The target was the 2,3-diphosphoglycerate-dependent phosphoglycerate mutase from Methylobacteriaceae.

Target sequence: MEAETAGRRLAERRWRFSAAFTSTLTRAVVSGRLILDALGQPGLVPQRFAALVERDYGDLSGLDKIAAVARWGAERIETWSRSYAEAPPNGESLRDTVSRIVPCYLRTIQPAVMGGDVLVVAHGKCLRALVMAL

Starting minibinder: MRIREYRRVSRERRAEKVERNAEEIASWLASDDPDYVAVLVLKADGRAYLIGPEPGDSPNPVSREDAELFARLIRRLLR

Predicted structure:
């Protein structure tokens, strides 16, 4: 009975996070808080990084595809959407996005993993780019 | 929600991996997927899990219901 309880507590501890990180965007910060509360770790405070925000699409931001195509033409939209190196006006290329995410991972997040399991709450596209670089 | 497993590579190989995967990453970023909150679980043993919404899920912002779902999935992955 006592040993079973202690074993269950140790098993539960093994999946607890030792550190957490979010982007600086409100939806990631709020989501991180809600997830950690649900995990039973309300006292773990994530470190916030602007480097983890979603790709900046510059002038394309907030436009649906039809509006963007009407403004710049389908060929330019395709180039900006698919090119590794080319950026939309006032925005980031994929290379730019990876270039800010990977150093943040190497300098801060990866060292934190040496101390235990780590939670990162950010955005679908930027985290997929990070995972492809892992 | 979808869960994808990955393994981390060495520092020396990471730059090479990014260059090798550049076209796939660009193609992925070109998708029409909505901007959504996603979760990356990094285990000390080198495993990584990307958890994100599927088409039809409510990705933005994460509700309490979504947070409970993430918590259940994370607990399963760490067992």

All structures and binding outcomes described here were predicted by a model, and none was measured experimentally.

## Step 1: K17R and A30P

The binder first received K17R, in helix 1, and A30P, in the following loop. K17 only grazed target residues V131 to L134, while A30 rested against target S81 and R82. The pair was predicted to be neutral, leaving the starting design as the incumbent. P30 lay against target Y57 instead, and backbone hydrogen bonds to target G124 and K125 gave way to one with R27, possibly an even exchange.

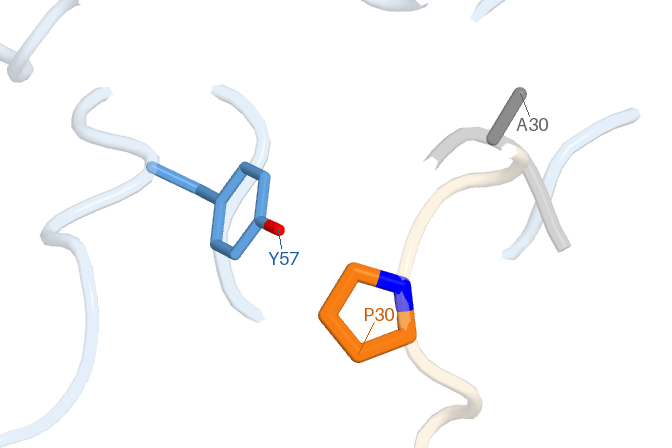
A30P beside target Y57, with the old binder laid onto the new pose, the old side chain gray, the new one orange and the target residue blue. Each close-up shows one of several predicted models, with close polar atoms joined by dashes; the description keeps to bonds found in a majority of the models.

## Step 2: K17R

K17R was next made alone, replacing the lysine that skirted the target's C-terminal end. Predicted affinity was essentially unchanged. The arginine was similarly peripheral, which probably explained the indifference.

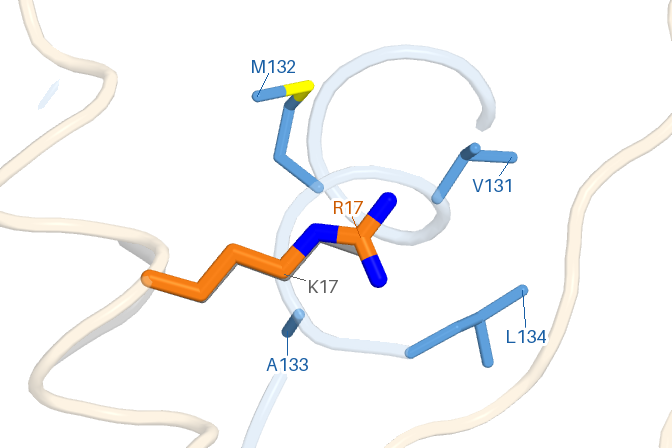
K17R near target V131, M132, A133 and L134.

## Step 3: V18L and A30T

V18L enlarged a helix 1 residue touching target A133, and A30T replaced the loop alanine beside target S81 and R82. The variant ranked level with the incumbent. L18 still met A133 and T30 retained only S81, so the added bulk found no new partner.

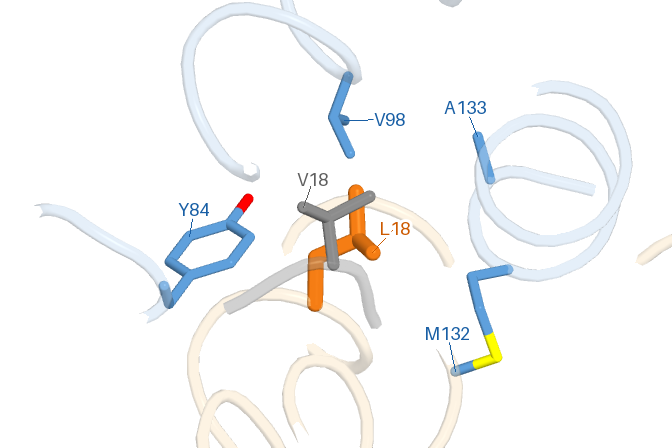
V18L with target Y84, V98, M132 and A133.

## Step 4: G52E

G52E placed an acidic side chain in strand 3, where glycine had made no stable contact with the target. Predicted affinity was higher, and this design became the incumbent. E52 formed a salt bridge with target R128, the likely source of the gain, since it compensated a positive charge that lay near binder R4. Binder W28 also gained a backbone hydrogen bond to R128.

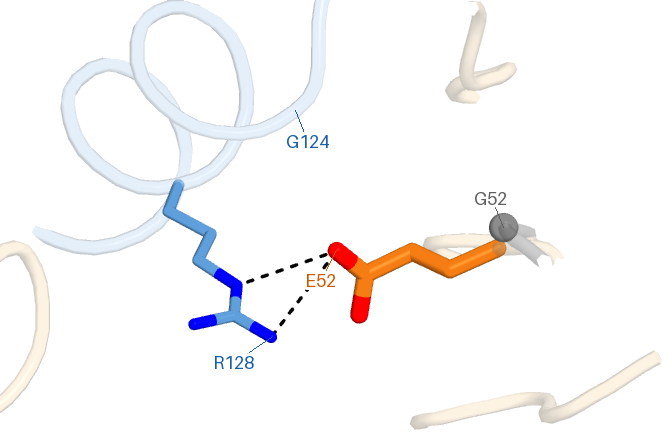
G52E with target G124 and R128.

## Step 5: D35Q and K43Y

D35Q altered a loop aspartate that was salt-bridged to target R27, though close to the acidic target E54. K43Y replaced a strand 2 lysine paired with target D117. Together they underperformed in silico and were discarded. Q35 hydrogen-bonded to R27 and Y43 leaned on D117, but neither salt bridge survived. Lost charge pairing was a plausible cause, although this step could not separate the positions.

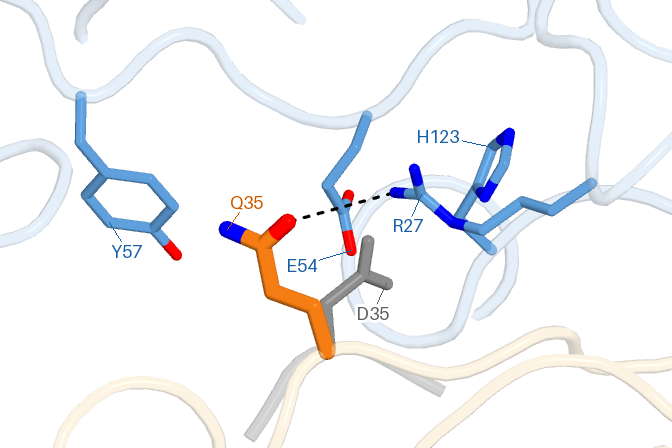
D35Q among target R27, E54, Y57 and H123.

## Step 6: L29V

In helix 1, L29V shortened a leucine nestled against target L94, K125, R128 and A129. The change was predicted to be tolerated but was not adopted. Valine kept every partner except A129, apparently enough for this patch.

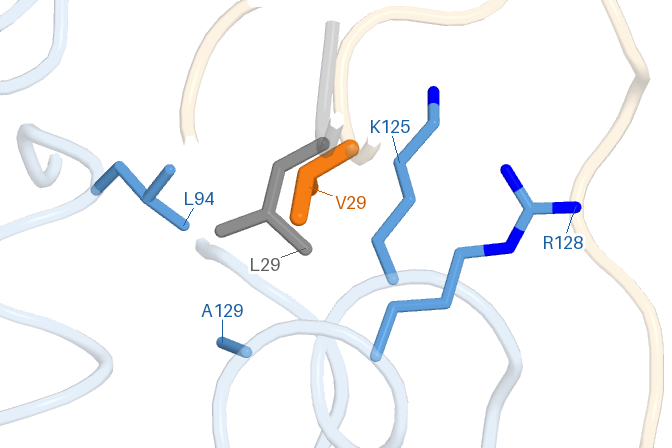
L29V with target L94, K125, R128 and A129.

## Step 7: Y6Q and K43E

Y6Q removed a strand 1 ring lying on target V131, and K43E reversed the charge facing target D117. The ranking hardly moved. Q6 still reached V131, while E43 traded the salt bridge for a like-charge neighbour. That bridge thus seemed dispensable, making D35Q the likelier cause of the decline in step 5.

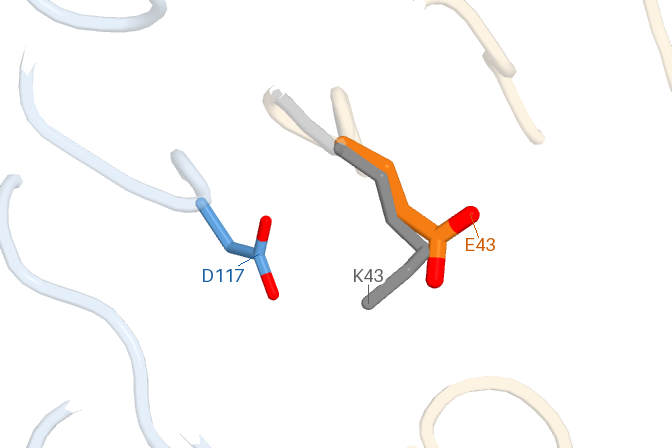
K43E beside target D117.

## Step 8: R4E

R4E reversed a positive charge in strand 1 that lay close to target R128. This was predicted to be neutral. E4 formed no lasting target contact, so removing the potential repulsion brought no new salt bridge with it.

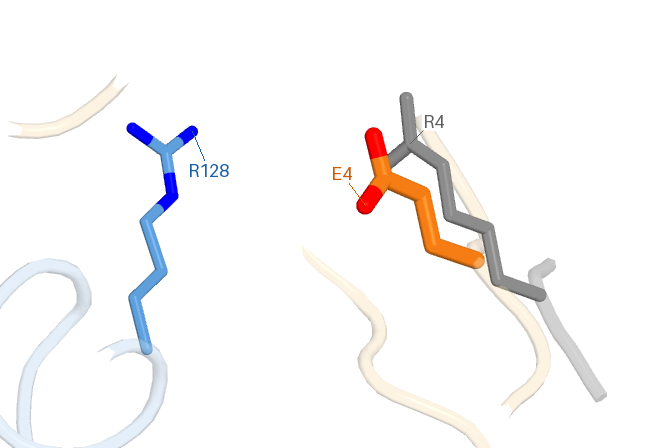
R4E and target R128.

## Step 9: Y6F

Y6F took the hydroxyl from the binder tyrosine covering target V131. Predicted affinity stayed about the same. Phenylalanine preserved the contact, as glutamine had, suggesting that the position did not specifically need tyrosine.

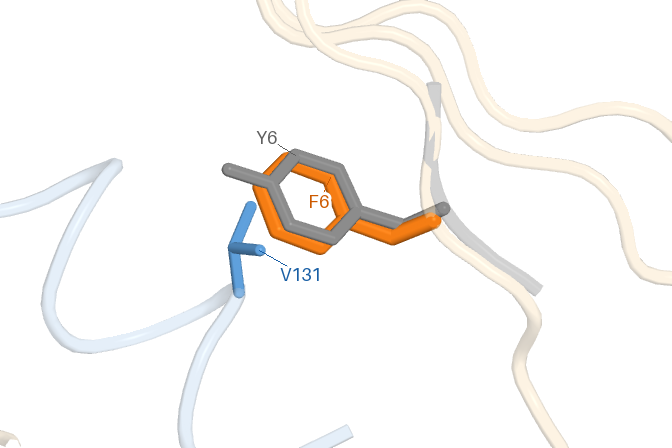
Y6F beside target V131.

## Step 10: E19Q and P61V

E19Q neutralized a helix 1 residue that brushed target Y84 and R95, and P61V replaced a loop proline resting on target R27 and V30. Jointly they were predicted to be tolerated, and the incumbent stood. Q19 had no stable partner, whereas V61 met target S31, L34 and I35 and hydrogen-bonded to S31 through its backbone. The loop appeared to have swapped one patch for a comparable one.

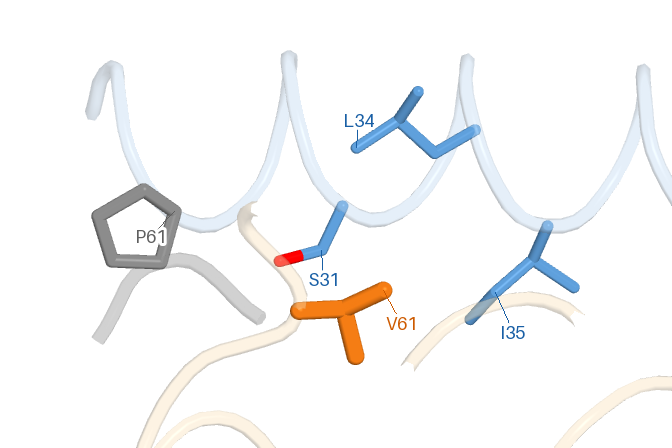
P61V with target S31, L34 and I35, the old binder superposed on the new pose.

## Step 11: I74G

I74G removed a helix 2 side chain seated against target W15, F17 and L39. The change was predicted to be deleterious and was dropped. Glycine held none of these contacts, the pose shifted, and helix 1 lost some packing as well. The isoleucine probably anchored the binder by burying this hydrophobic surface.

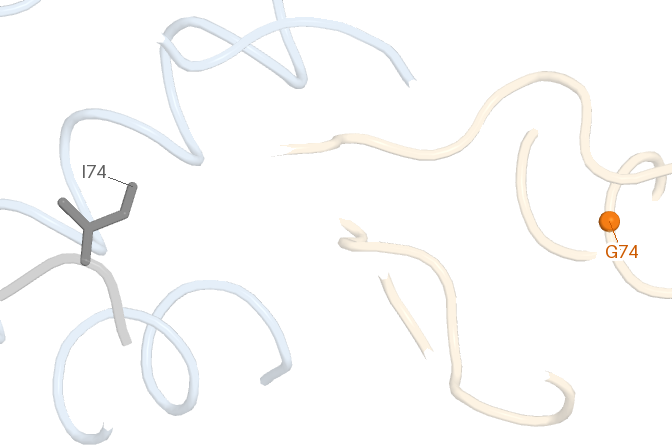
I74G, with the old binder laid onto the new pose and no target residue near enough to draw.

## Step 12: V37I and A44R

V37I and A44R altered the loops flanking strand 2. V37 had touched target R27 and S31, while A44 lay on target G116, its backbone hydrogen-bonded to D117. The variant outperformed the incumbent in silico, and both changes were carried forward. I37 additionally reached target A28, and R44 added a hydrogen bond to the backbone of target M114. Either fuller packing or the new bond could have been responsible.

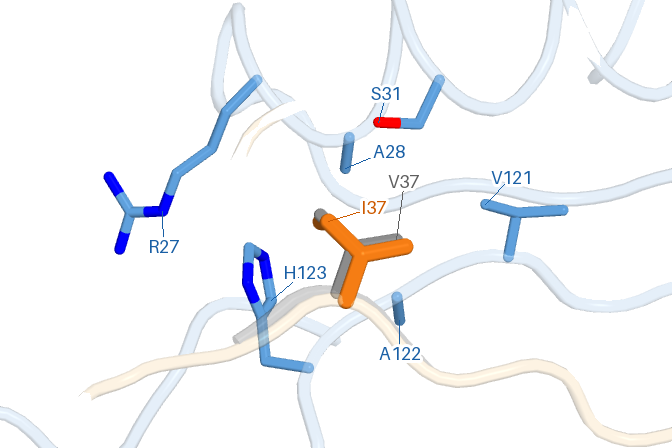
V37I among target R27, A28, S31 and V121 to H123.

## Step 13: R44I and E68Y

R44I replaced the arginine bonded to target M114, and E68Y altered a helix 2 glutamate that scarcely reached target A38. The design ranked alongside the incumbent and was not retained. I44 lost the M114 bond, while Y68 settled against A38. Either both effects were minor or they cancelled.

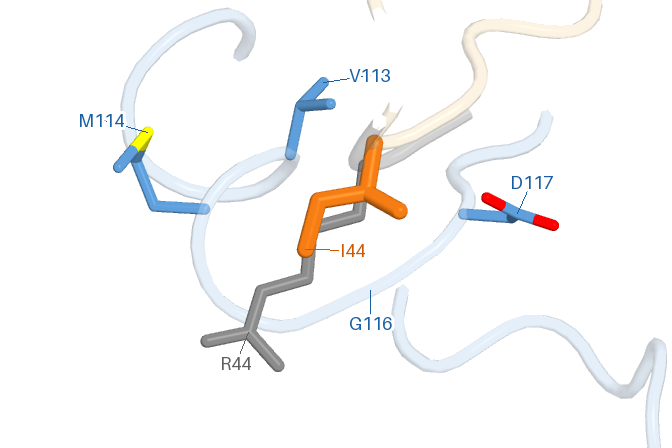
R44I with target V113, M114, G116 and D117.

## Step 14: Y36R

Y36R replaced a loop tyrosine that covered target G124, shared a backbone hydrogen bond with it, and also hydrogen-bonded to target R128. Predicted affinity was lower, so the tyrosine stayed. Of those contacts, only the backbone bond persisted. The lost side-chain interactions probably mattered, and a positive charge near R128 may have added to the cost.

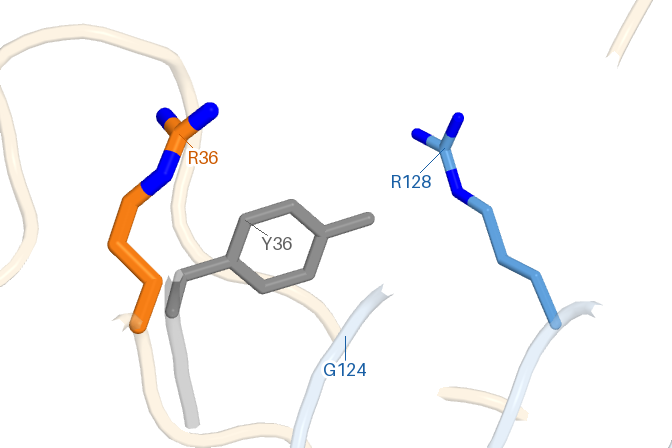
Y36R with target G124 and R128.

## Step 15: A22P

A22P put proline into helix 1, where alanine abutted target Y84. It was predicted to be tolerated, without displacing the incumbent. P22 made only glancing contact with Y84, but binder I25 now packed there, perhaps compensating. Proline's usual cost within a helix was not evident.

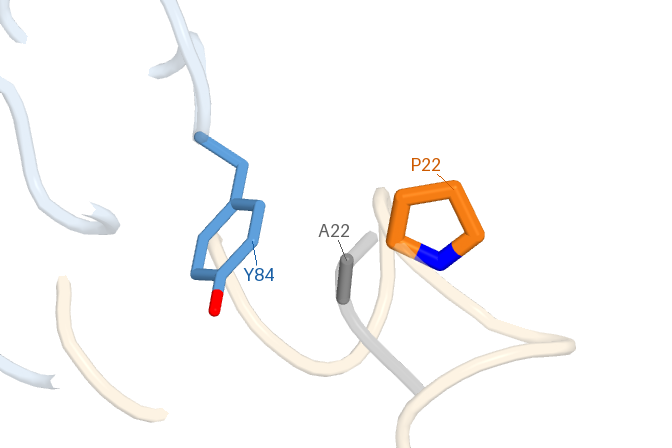
A22P near target Y84.

## Step 16: I37R

I37R introduced a charge at the loop position fitted against target R27, A28 and S31. This variant ranked lower and was rejected. R37 hydrogen-bonded to target S31 and touched V121 but left R27 and A28, and binder N60 and P61 also lost contacts with R27. A compact nonpolar residue seemed to suit a site bordered by a target arginine better than a long cationic one.

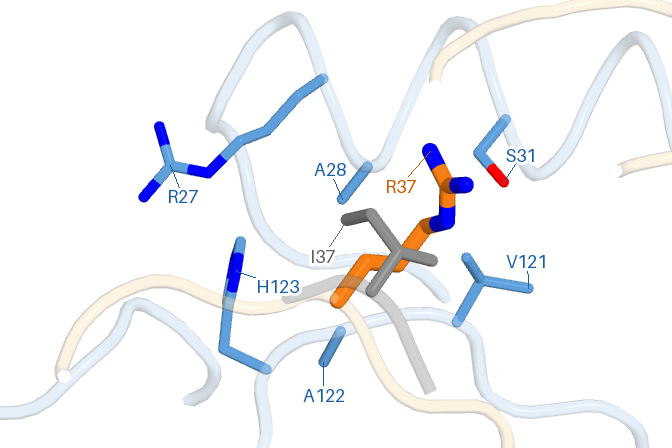
I37R among target R27, A28, S31 and V121 to H123.

## Step 17: R44I

R44I was now made alone, removing the side chain bonded to the backbone of target M114. The change was predicted to be neutral, and R44 remained. Isoleucine lost that bond but preserved the contacts with target G116 and D117. This pointed to V37I as the likelier contributor in step 12, although it was never tested alone.

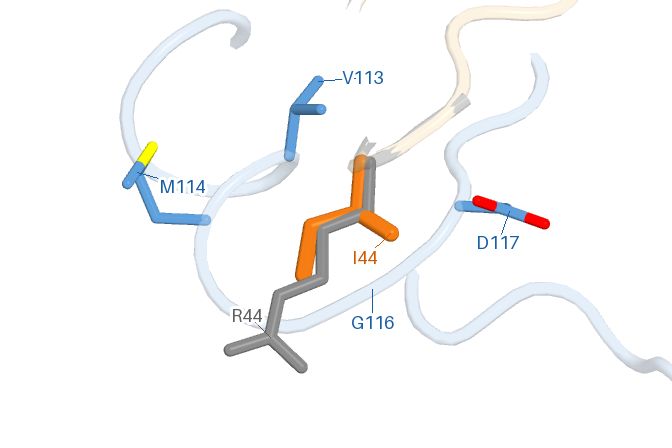
R44I beside target V113, M114, G116 and D117.

## Step 18: D35W

D35W substituted a bulky aromatic residue for the loop aspartate paired with target R27. It was predicted to be damaging and was not kept. Tryptophan lay against R27 without a salt bridge, and nearby binder D32 lost its own bridge to target K65. Together with step 5, this suggested that position 35 needed its negative charge.

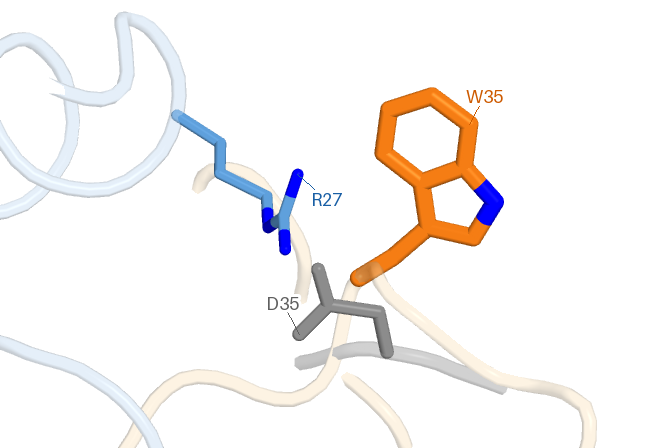
D35W beside target R27, with the old binder overlaid on the new pose.

## Step 19: Y36N and V39F

Y36N replaced the tyrosine engaging target G124 and R128, and V39F enlarged a strand 2 valine loosely adjoining target I35, L119 to V121 and L127. Predicted affinity was far lower, and neither change was adopted. N36 kept only the backbone bond to G124, while F39 pressed against I35 and V121. Losing the tyrosine probably contributed, as in step 14. Phenylalanine may have crowded the interface, but the contacts did not explain the size of the decline.

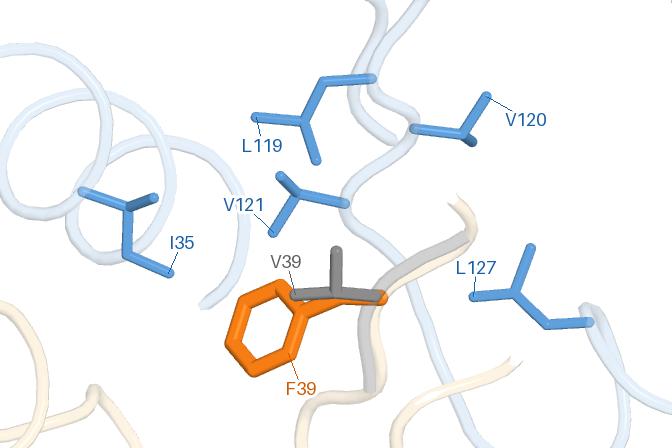
V39F with target I35, L119, V120, V121 and L127.

## The final design and the target's preferences

The best design carried G52E, V37I and A44R, and ranked far higher than the start, with a confidently predicted interface.

Final sequence: MRIREYRRVSRERRAEKVERNAEEIASWLASDDPDYIAVLVLKRDGRAYLIEPEPGDSPNPVSREDAELFARLIRRLLR

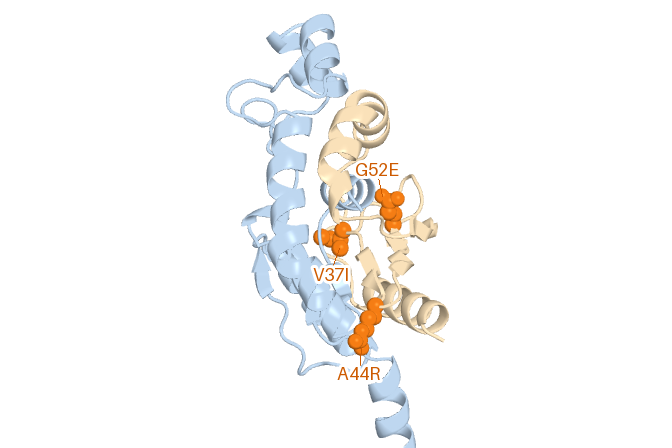
The final complex, with the target pale blue, the binder pale orange and the side chains that differ from the start as orange spheres.

The modelled interface was built on backbone pairing of binder Y36, A38, L40 and L42 with target G124, A122, V120 and V118. Around it, the predictions favored acidic residues at binder positions 52 and 35, facing target R128 and R27, and tyrosine at 36. They also favored branched hydrophobic residues at binder position 37, against target R27, A28 and S31, and at 74, against target F17 and L39.

Binder positions 4, 6, 17, 22, 29 and 44 accepted the single changes tried, and added contacts did not always raise predicted affinity. The predictions disfavored removing the charge at 35, placing arginine at 36 or 37, stripping the side chain from 74 and, most strongly, combining asparagine at 36 with phenylalanine at 39.